A nanobody against a bacterial carrier domain-containing protein

An aspartate on one helix sits at the centre of this site on a bacterial carrier domain-containing protein. Around it lie further acidic residues and a hydrophobic patch of two leucines and a valine.

Target sequence: MHDKLVLLFADELDVDPATLNDASSPDTVDSWDSLAAMRLVAAIETVFSVSLSARDVMRMRTIGIAREVLQAKGADI

Starting nanobody: QLQLVESGGGLVQAGGSMRLSCAASRNDGIFSMGWHRQAPGKQRELVAKIFLGFIQYADSVKGRFTISRDNTKNTVYLQMNSLKVEDTAVYYCAARLVYGAGRYWGQGTQVTVSS

Computed backbone of the complex, before any changes:
């Protein structure tokens, strides 16, 4: 069973959730381009009810780092 | 396998309303479900979706379109109000299962908005 964050990335990146993990990044997922990154930010803010600063977005180079950022903001992850 | 069956669609005058329905052959494991559209000569674009209960809309349809889900019927609806000629497109139901690759697509339904 995949967690909510992994499912969000899978939906936005149009990939099988089973291929994603905390190490997944724009370098490992071809569909994770700049437009997808913008969609991911908007989706994360909606689903987790958080606001992401420019610094937060620049830090989020992997799903794992995105998880850490969300945890630090108190999201239900 | 998941099968999606759209209904609704057709010809409508600008300013009018139309409701699309999409019935899914099963309910378990669907985590994202919604509507995309493809106008002639354009790429298929997201219109609206429900992701784990969260709703998202394309900017071009916000305030005019409403997506909803009937929890008992495995059915997602798209209520389209204040239709414009630029809303003319084939509308596709789409869904994603937690198990398996790819997005599942319905057959598409034509919506034509005449001025």
């Amino acid at each position: 069973m995949h967690d909510k964050l992994v499912l969000l990335f899978a939906d936005e990146l149009d990939v099988d959730p089973a291929t994603l993990n905390d190490a997944s990044s724009p370098d490992t997922v071809d569909s994770w381009d700049s437009l997808a990154a913008m969609r991911l930010v908007a989706a994360i803010e909606t689903v987790f009810s958080v606001s992401l600063s420019a610094r937060d977005v620049m830090r989020m180079r992997t799903i794992g780092i995105a998880r850490e950022v969300l945890q630090a903001k108190g999201a239900d992850i | 396998q998941l099968q999606l069956v759209e209904s609704g669609g057709g010809l409508v005058q600008a300013g009018g309303s139309m409701r699309l329905s999409c019935a899914a052959s099963r309910n378990d494991g669907i985590f994202s479900m919604g509507w995309h559209r493809q106008a002639p000569g354009k790429q298929r674009e997201l219109v609206a979706k429900i992701f784990l209960g969260f709703i998202q809309y394309a900017d071009s349809v916000k305030g005019r379109f409403t997506i909803s889900r009937d929890n008992t019927k495995n059915t997602v609806y798209l209520q389209m109000n204040s239709l414009k000629v630029e809303d003319t497109a084939v509308y596709y139901c789409a869904a994603r299962l937690v198990y398996g690759a790819g997005r599942y697509w319905g057959q598409g339904t034509q919506v034509t908005v005449s001025s």

Numbering runs sequentially along each chain, with no antibody scheme applied. All structures and outcomes here come from computation, and none reflects a measured affinity.

That aspartate is target Asp11. In the starting design it forms salt bridges with binder Lys49 and Arg103 and a hydrogen bond with binder Ser32, while binder Phe51 covers the patch of target Leu7, Leu8 and Val47. Every swap is in the binder, and each variant is compared with the baseline, the best design so far.

1. Phe51 to Asn, in CDR2, sharply decreases predicted affinity. The amide hydrogen-bonds to target Asp11 but gives up the ring's contacts with Leu7, Leu8 and Val47. The new polar bond probably cannot repay the lost hydrophobic burial.

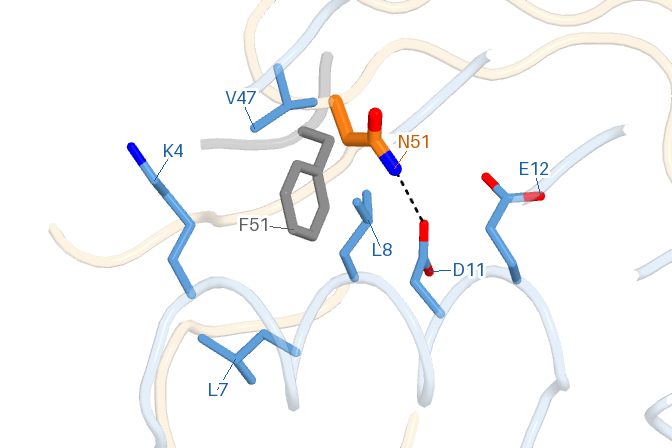
Phe51 to Asn near target Leu7, Leu8, Asp11 and Val47, with the old side chain gray, the new one orange and target residues blue. Here and below, any dashes link polar atoms that lie close in one sampled model; the text goes by what most predictions agree on, which may be fewer bonds.

2. Phe51 to Ala, Arg96 to Ile and Arg103 to Tyr together underperform badly in silico, yielding no reliable binding geometry. The swaps remove the ring over the hydrophobic patch and the CDR3 charges that pair with target Asp11 and Asp14. Either loss could be responsible.

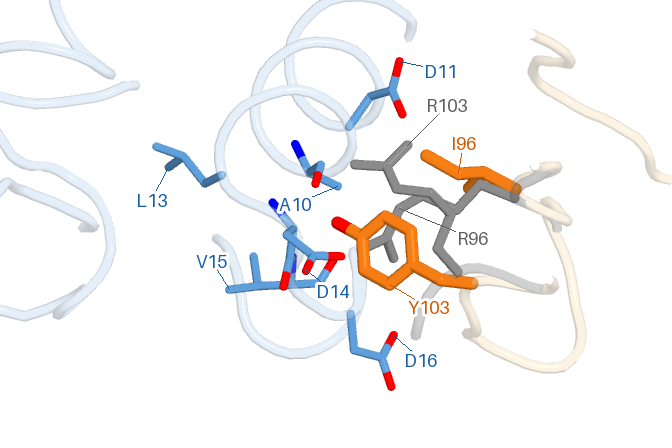
Arg96 to Ile and Arg103 to Tyr, laid onto the earlier pose, near target Asp11 and Asp14.

3. Phe31 to Tyr, Ser32 to Gly and Val98 to Leu are expected to reduce affinity greatly. In the baseline, Phe31 and Val98 rest against target Leu7, and the serine bonds to Asp11. Glycine lacks that hydroxyl, but the modelled complex is too uncertain to single out a cause.

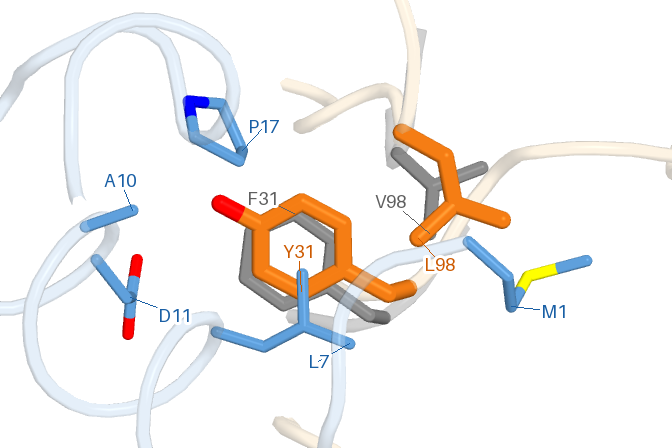
Phe31 to Tyr and Val98 to Leu beside target Leu7, Asp11 and Pro17.

4. With Phe31 to Leu, Ser32 to Arg and Ala101 to Val, predicted affinity decreases steeply, and the binder cannot be placed with confidence. Ala101 has no stable contact to lose, whereas both CDR1 residues meet target Asp11. Arginine may be too large for the serine's space despite its complementary charge.

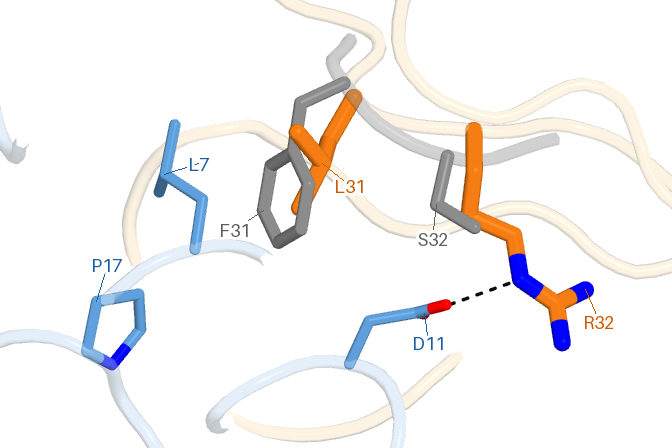
Phe31 to Leu and Ser32 to Arg near target Leu7, Asp11 and Pro17.

5. Phe54 to Met with Ile55 to Leu leaves predicted affinity about unchanged, and the baseline stays. Methionine takes over the ring's contact with target Val47, and position 55 still only grazes Thr46. These CDR2 positions appear to tolerate such hydrophobic exchanges.

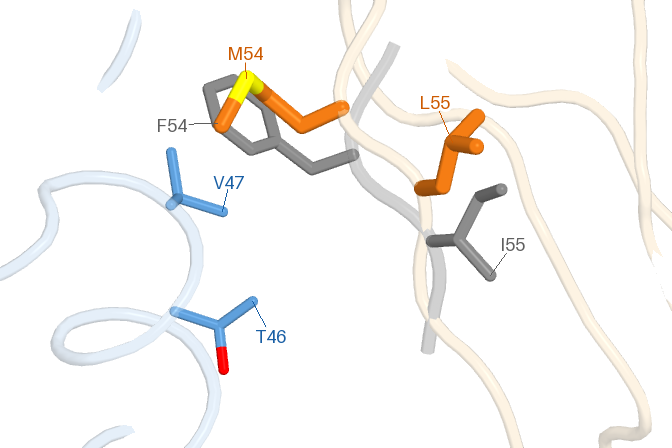
Phe54 to Met and Ile55 to Leu beside target Thr46 and Val47.

6. Phe31 to Leu with Leu52 to Arg underperforms in silico. Leu31 keeps target Leu7 and Asp11 but no longer reaches Pro17. Where Leu52 lies against target Lys4, arginine only brushes Lys4 and Leu7. Like charges may repel here, though the two swaps are not separated.

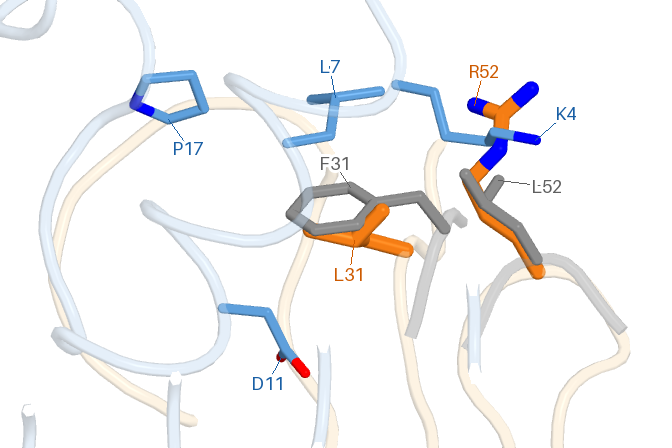
Phe31 to Leu and Leu52 to Arg near target Lys4, Leu7 and Pro17.

7. Leu52 to Glu is expected to reduce affinity. Glutamate forms no salt bridge with target Lys4 and only skims it and Val47, while binder Phe51 loses target Leu7 and Asp11. Since neither charge has helped, position 52 probably serves through nonpolar packing.

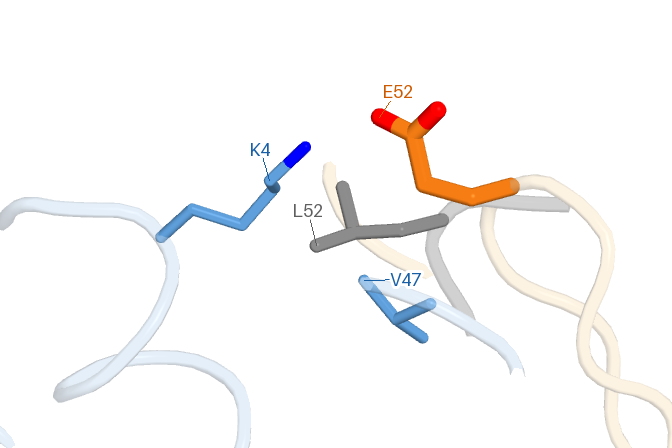
Leu52 to Glu near target Lys4 and Val47, with the old binder laid onto the new pose.

8. Leu52 to His, Val98 to Leu and Ala101 to Asn cause a large decrease in predicted affinity. The binder shifts: His52 meets target Val47 instead of Lys4, Leu98 stays on Leu7, and Asn101 reaches Asp16. Binder Phe51 comes away from target Leu7 and Asp11, which may outweigh the added contacts.

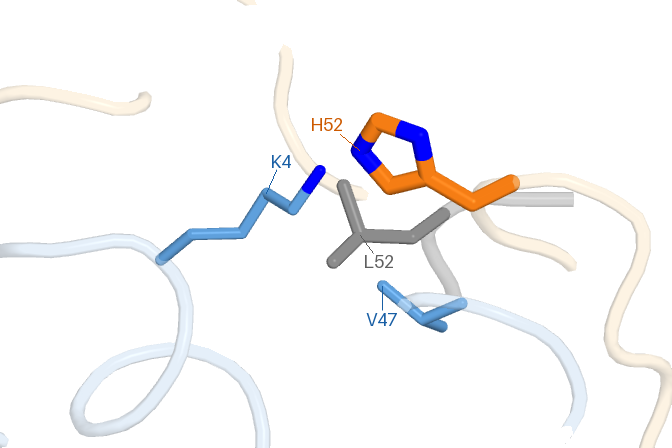
Leu52 to His near target Lys4 and Val47, with the old binder laid onto the new pose.

9. Arg96 to Lys performs about as well as the baseline in silico and is not kept. Lysine forms salt bridges with target Asp11 and Asp14, while binder Arg103 lets go of Asp11. The two basic residues seem able to share out these acidic partners in more than one way.

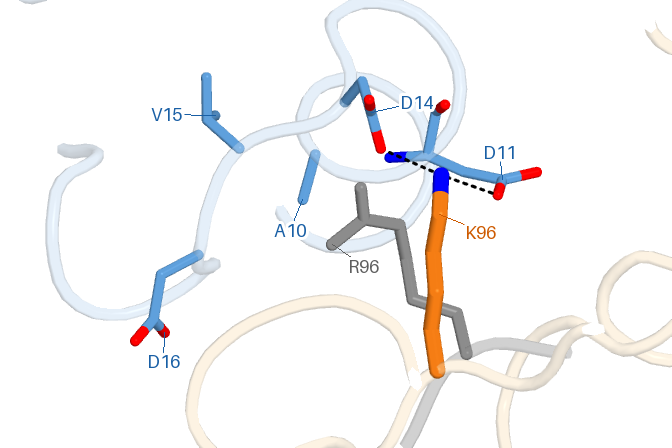
Arg96 to Lys beside target Asp11, Asp14 and Val15.

10. Phe31 to His with Ser32 to Ala underperforms by a wide margin in silico, and no dependable pose emerges. The pair makes the ring beside target Leu7 more polar and removes the hydroxyl that bonds to Asp11. Loss of Ser32 again accompanies an uncertain complex, although Phe31 changes each time too.

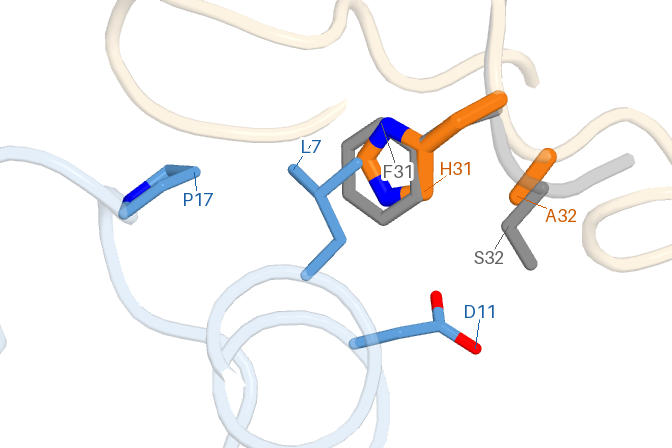
Phe31 to His and Ser32 to Ala near target Leu7, Asp11 and Pro17.

11. Phe54 to Ser increases predicted affinity and becomes the baseline. Serine still touches target Val47, so that contact needs no ring. Elsewhere, binder Arg96 gains a hydrogen bond to the backbone of target Ala10, and some packing on target Asp14 and Pro17 disappears. A smaller residue may let CDR2 settle better, but the contacts do not clearly explain the gain.

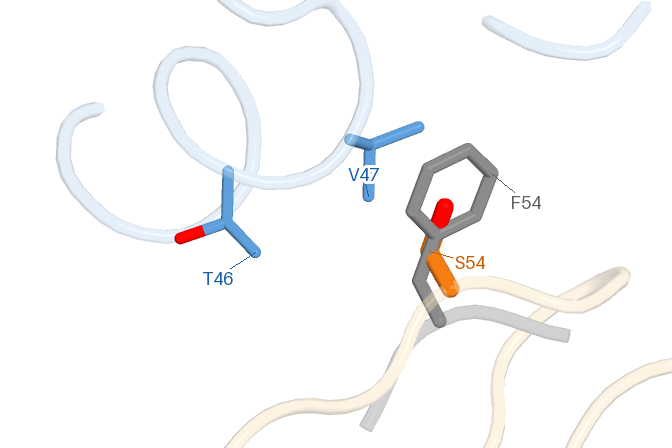
Phe54 to Ser beside target Thr46 and Val47.

12. Gln56 to Trp is expected to reduce affinity. Glutamine lies against target Ala43 and Thr46, whereas tryptophan finds no lasting contact. The rigid indole probably fits poorly on this helix face.

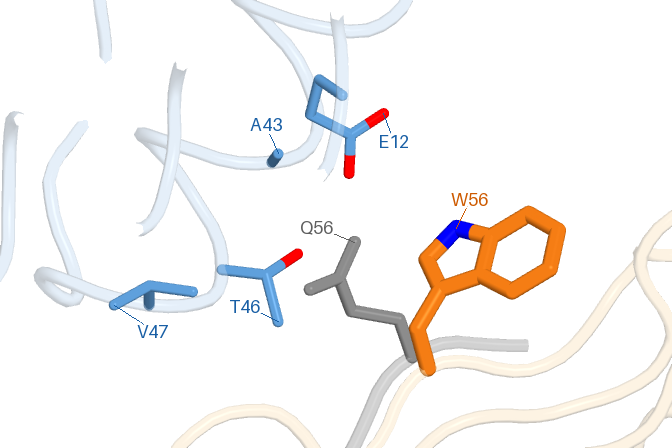
Gln56 to Trp near target Glu12, Ala43 and Thr46.

13. Phe51 to Leu with Tyr99 to Asp outperforms the baseline in silico, and both swaps carry forward. Leu51 leaves the hydrophobic patch and sits against target Asp11 and Glu12. Binder Leu52 now covers target Leu8 and Val47, and binder Ser54 reaches target Thr46. Position 99 has no steady contact before or after, so CDR2 repacking is a plausible cause, though neither swap is tested alone.

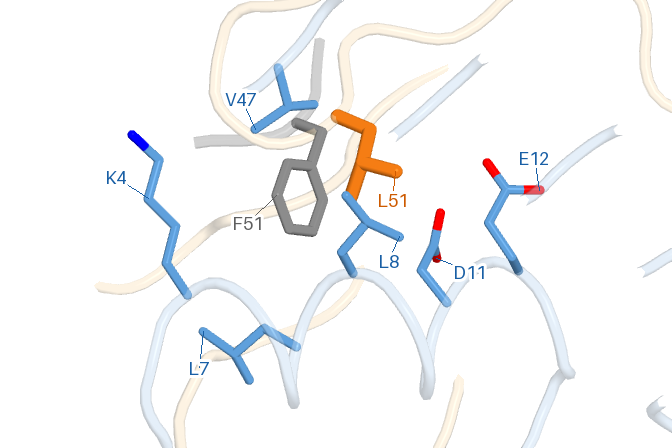
Phe51 to Leu among target Leu7, Leu8, Asp11, Glu12 and Val47.

14. Predicted affinity decreases with Phe31 to Trp. The larger ring keeps target Leu7 and adds Asp11, but binder Val98 loses its hold on Leu7. The extra bulk may crowd the neighbouring CDR3.

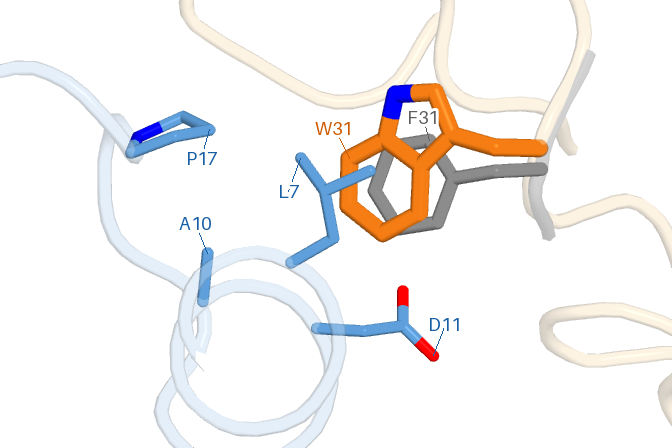
Phe31 to Trp beside target Leu7 and Asp11.

15. Arg96 to Phe is expected to reduce affinity severely. The ring rests on target Ala10, Asp11 and Pro17, but the salt bridge to Asp14 and the hydrogen bonds to the Ala10 and Val15 backbone are gone. Given that lysine is tolerated, positive charge is probably what this position needs.

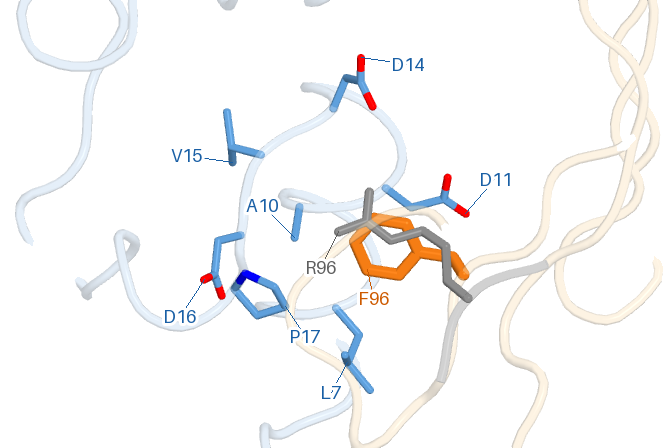
Arg96 to Phe near target Ala10, Asp11, Asp14 and Pro17.

16. Met33 to Ile, Gln56 to Ile and Val98 to Glu are together expected to enhance affinity, and all enter the baseline. Position 56 trades its current hydrogen bond with target Glu12 for nonpolar contact with Ala43, and binder Leu51 gains target Val47. Glu98 sits loosely by target Met1, His2 and Leu7, where valine presses on Met1 and Leu7. Position 33 has no steady contact either way, and the credit cannot be divided.

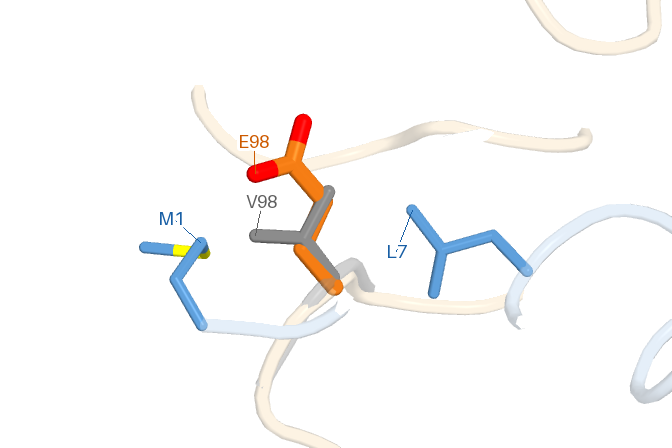
Val98 to Glu beside target Met1 and Leu7.

17. Leu52 to Ile makes little difference to predicted affinity, so leucine stays. The isomer keeps target Lys4, Leu8 and Val47 and loses only Leu7, apparently preserving enough hydrophobic cover.

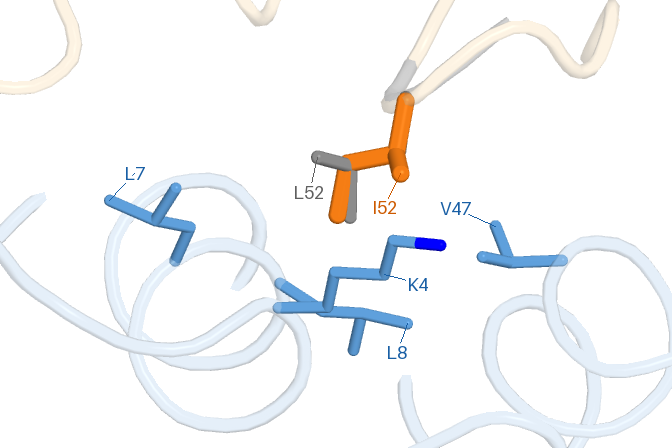
Leu52 to Ile among target Lys4, Leu7, Leu8 and Val47.

18. Leu52 to Val, Ser54 to Tyr and Ile56 to Leu strongly underperform in silico. Valine retains only a glancing contact with target Val47, Tyr54 lies along Ala42, Ala43 and Thr46, and Leu56 moves to Arg39. Binder Arg96 also loses its salt bridge with target Asp14. CDR2 seems to exchange central packing for peripheral contacts.

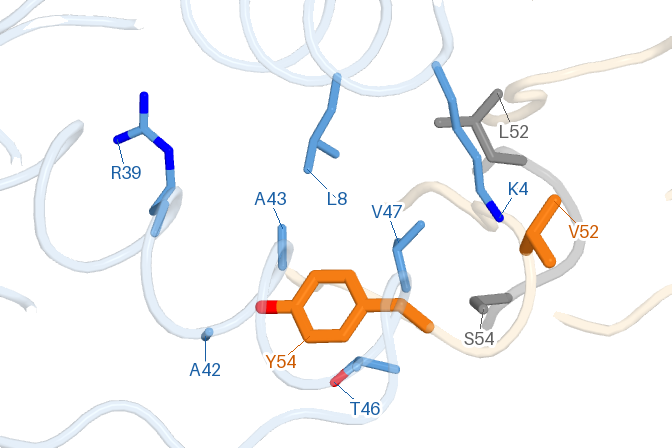
Ser54 to Tyr and Leu52 to Val near target Leu8, Ala43, Thr46 and Val47.

19. With Leu52 to Val, Gly53 to Asp and Ser54 to Tyr, predicted affinity decreases greatly. Valine holds only target Leu7, and Asp53 finds no stable partner. Tyr54 hydrogen-bonds to target Lys4 and touches Val47, apparently without making up for the thinner packing at position 52. Losing glycine's flexibility could also contribute.

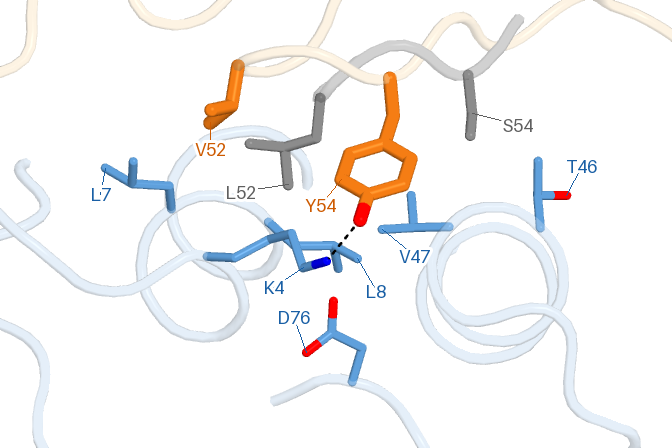
Leu52 to Val and Ser54 to Tyr near target Lys4, Leu7 and Val47.

The best design overall is variant 16, which far outperforms the start in silico and has a confidently predicted interface. It carries Met33 to Ile, Phe51 to Leu, Phe54 to Ser, Gln56 to Ile, Val98 to Glu and Tyr99 to Asp.

Final sequence: QLQLVESGGGLVQAGGSMRLSCAASRNDGIFSIGWHRQAPGKQRELVAKILLGSIIYADSVKGRFTISRDNTKNTVYLQMNSLKVEDTAVYYCAARLEDGAGRYWGQGTQVTVSS

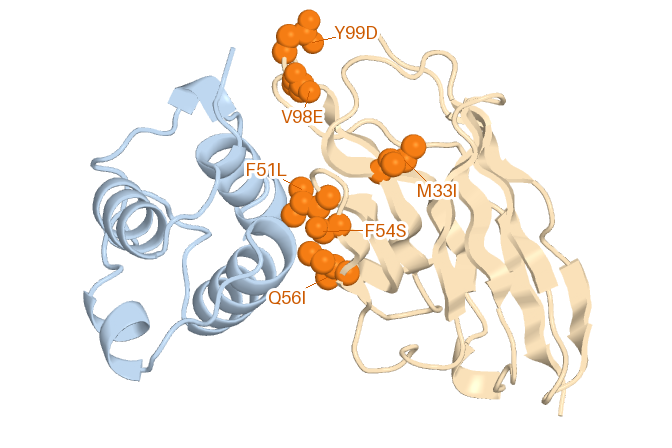
The whole final complex, with the target pale blue, the binder pale orange and side chains that differ from the start as orange spheres.

The predictions favor a binder that surrounds target Asp11 with positive charges and hydrogen-bond donors. Binder Lys49 pairs with target Asp11 and Glu12, binder Arg103 with Asp11 and Asp14, and arginine or lysine at position 96 with Asp14. In CDR1, they favor keeping serine at 32 and phenylalanine at 31.

Over target Leu7, Leu8 and Val47, they favor leucine or isoleucine at binder position 52, supported by a hydrophobic residue at 51, a small serine at 54 and, in the best combination, isoleucine at 56. The swaps to avoid put a polar residue at 51, a charge at 52, tryptophan at 31 or 56, or an uncharged residue at 96, or combine valine at 52 with tyrosine at 54.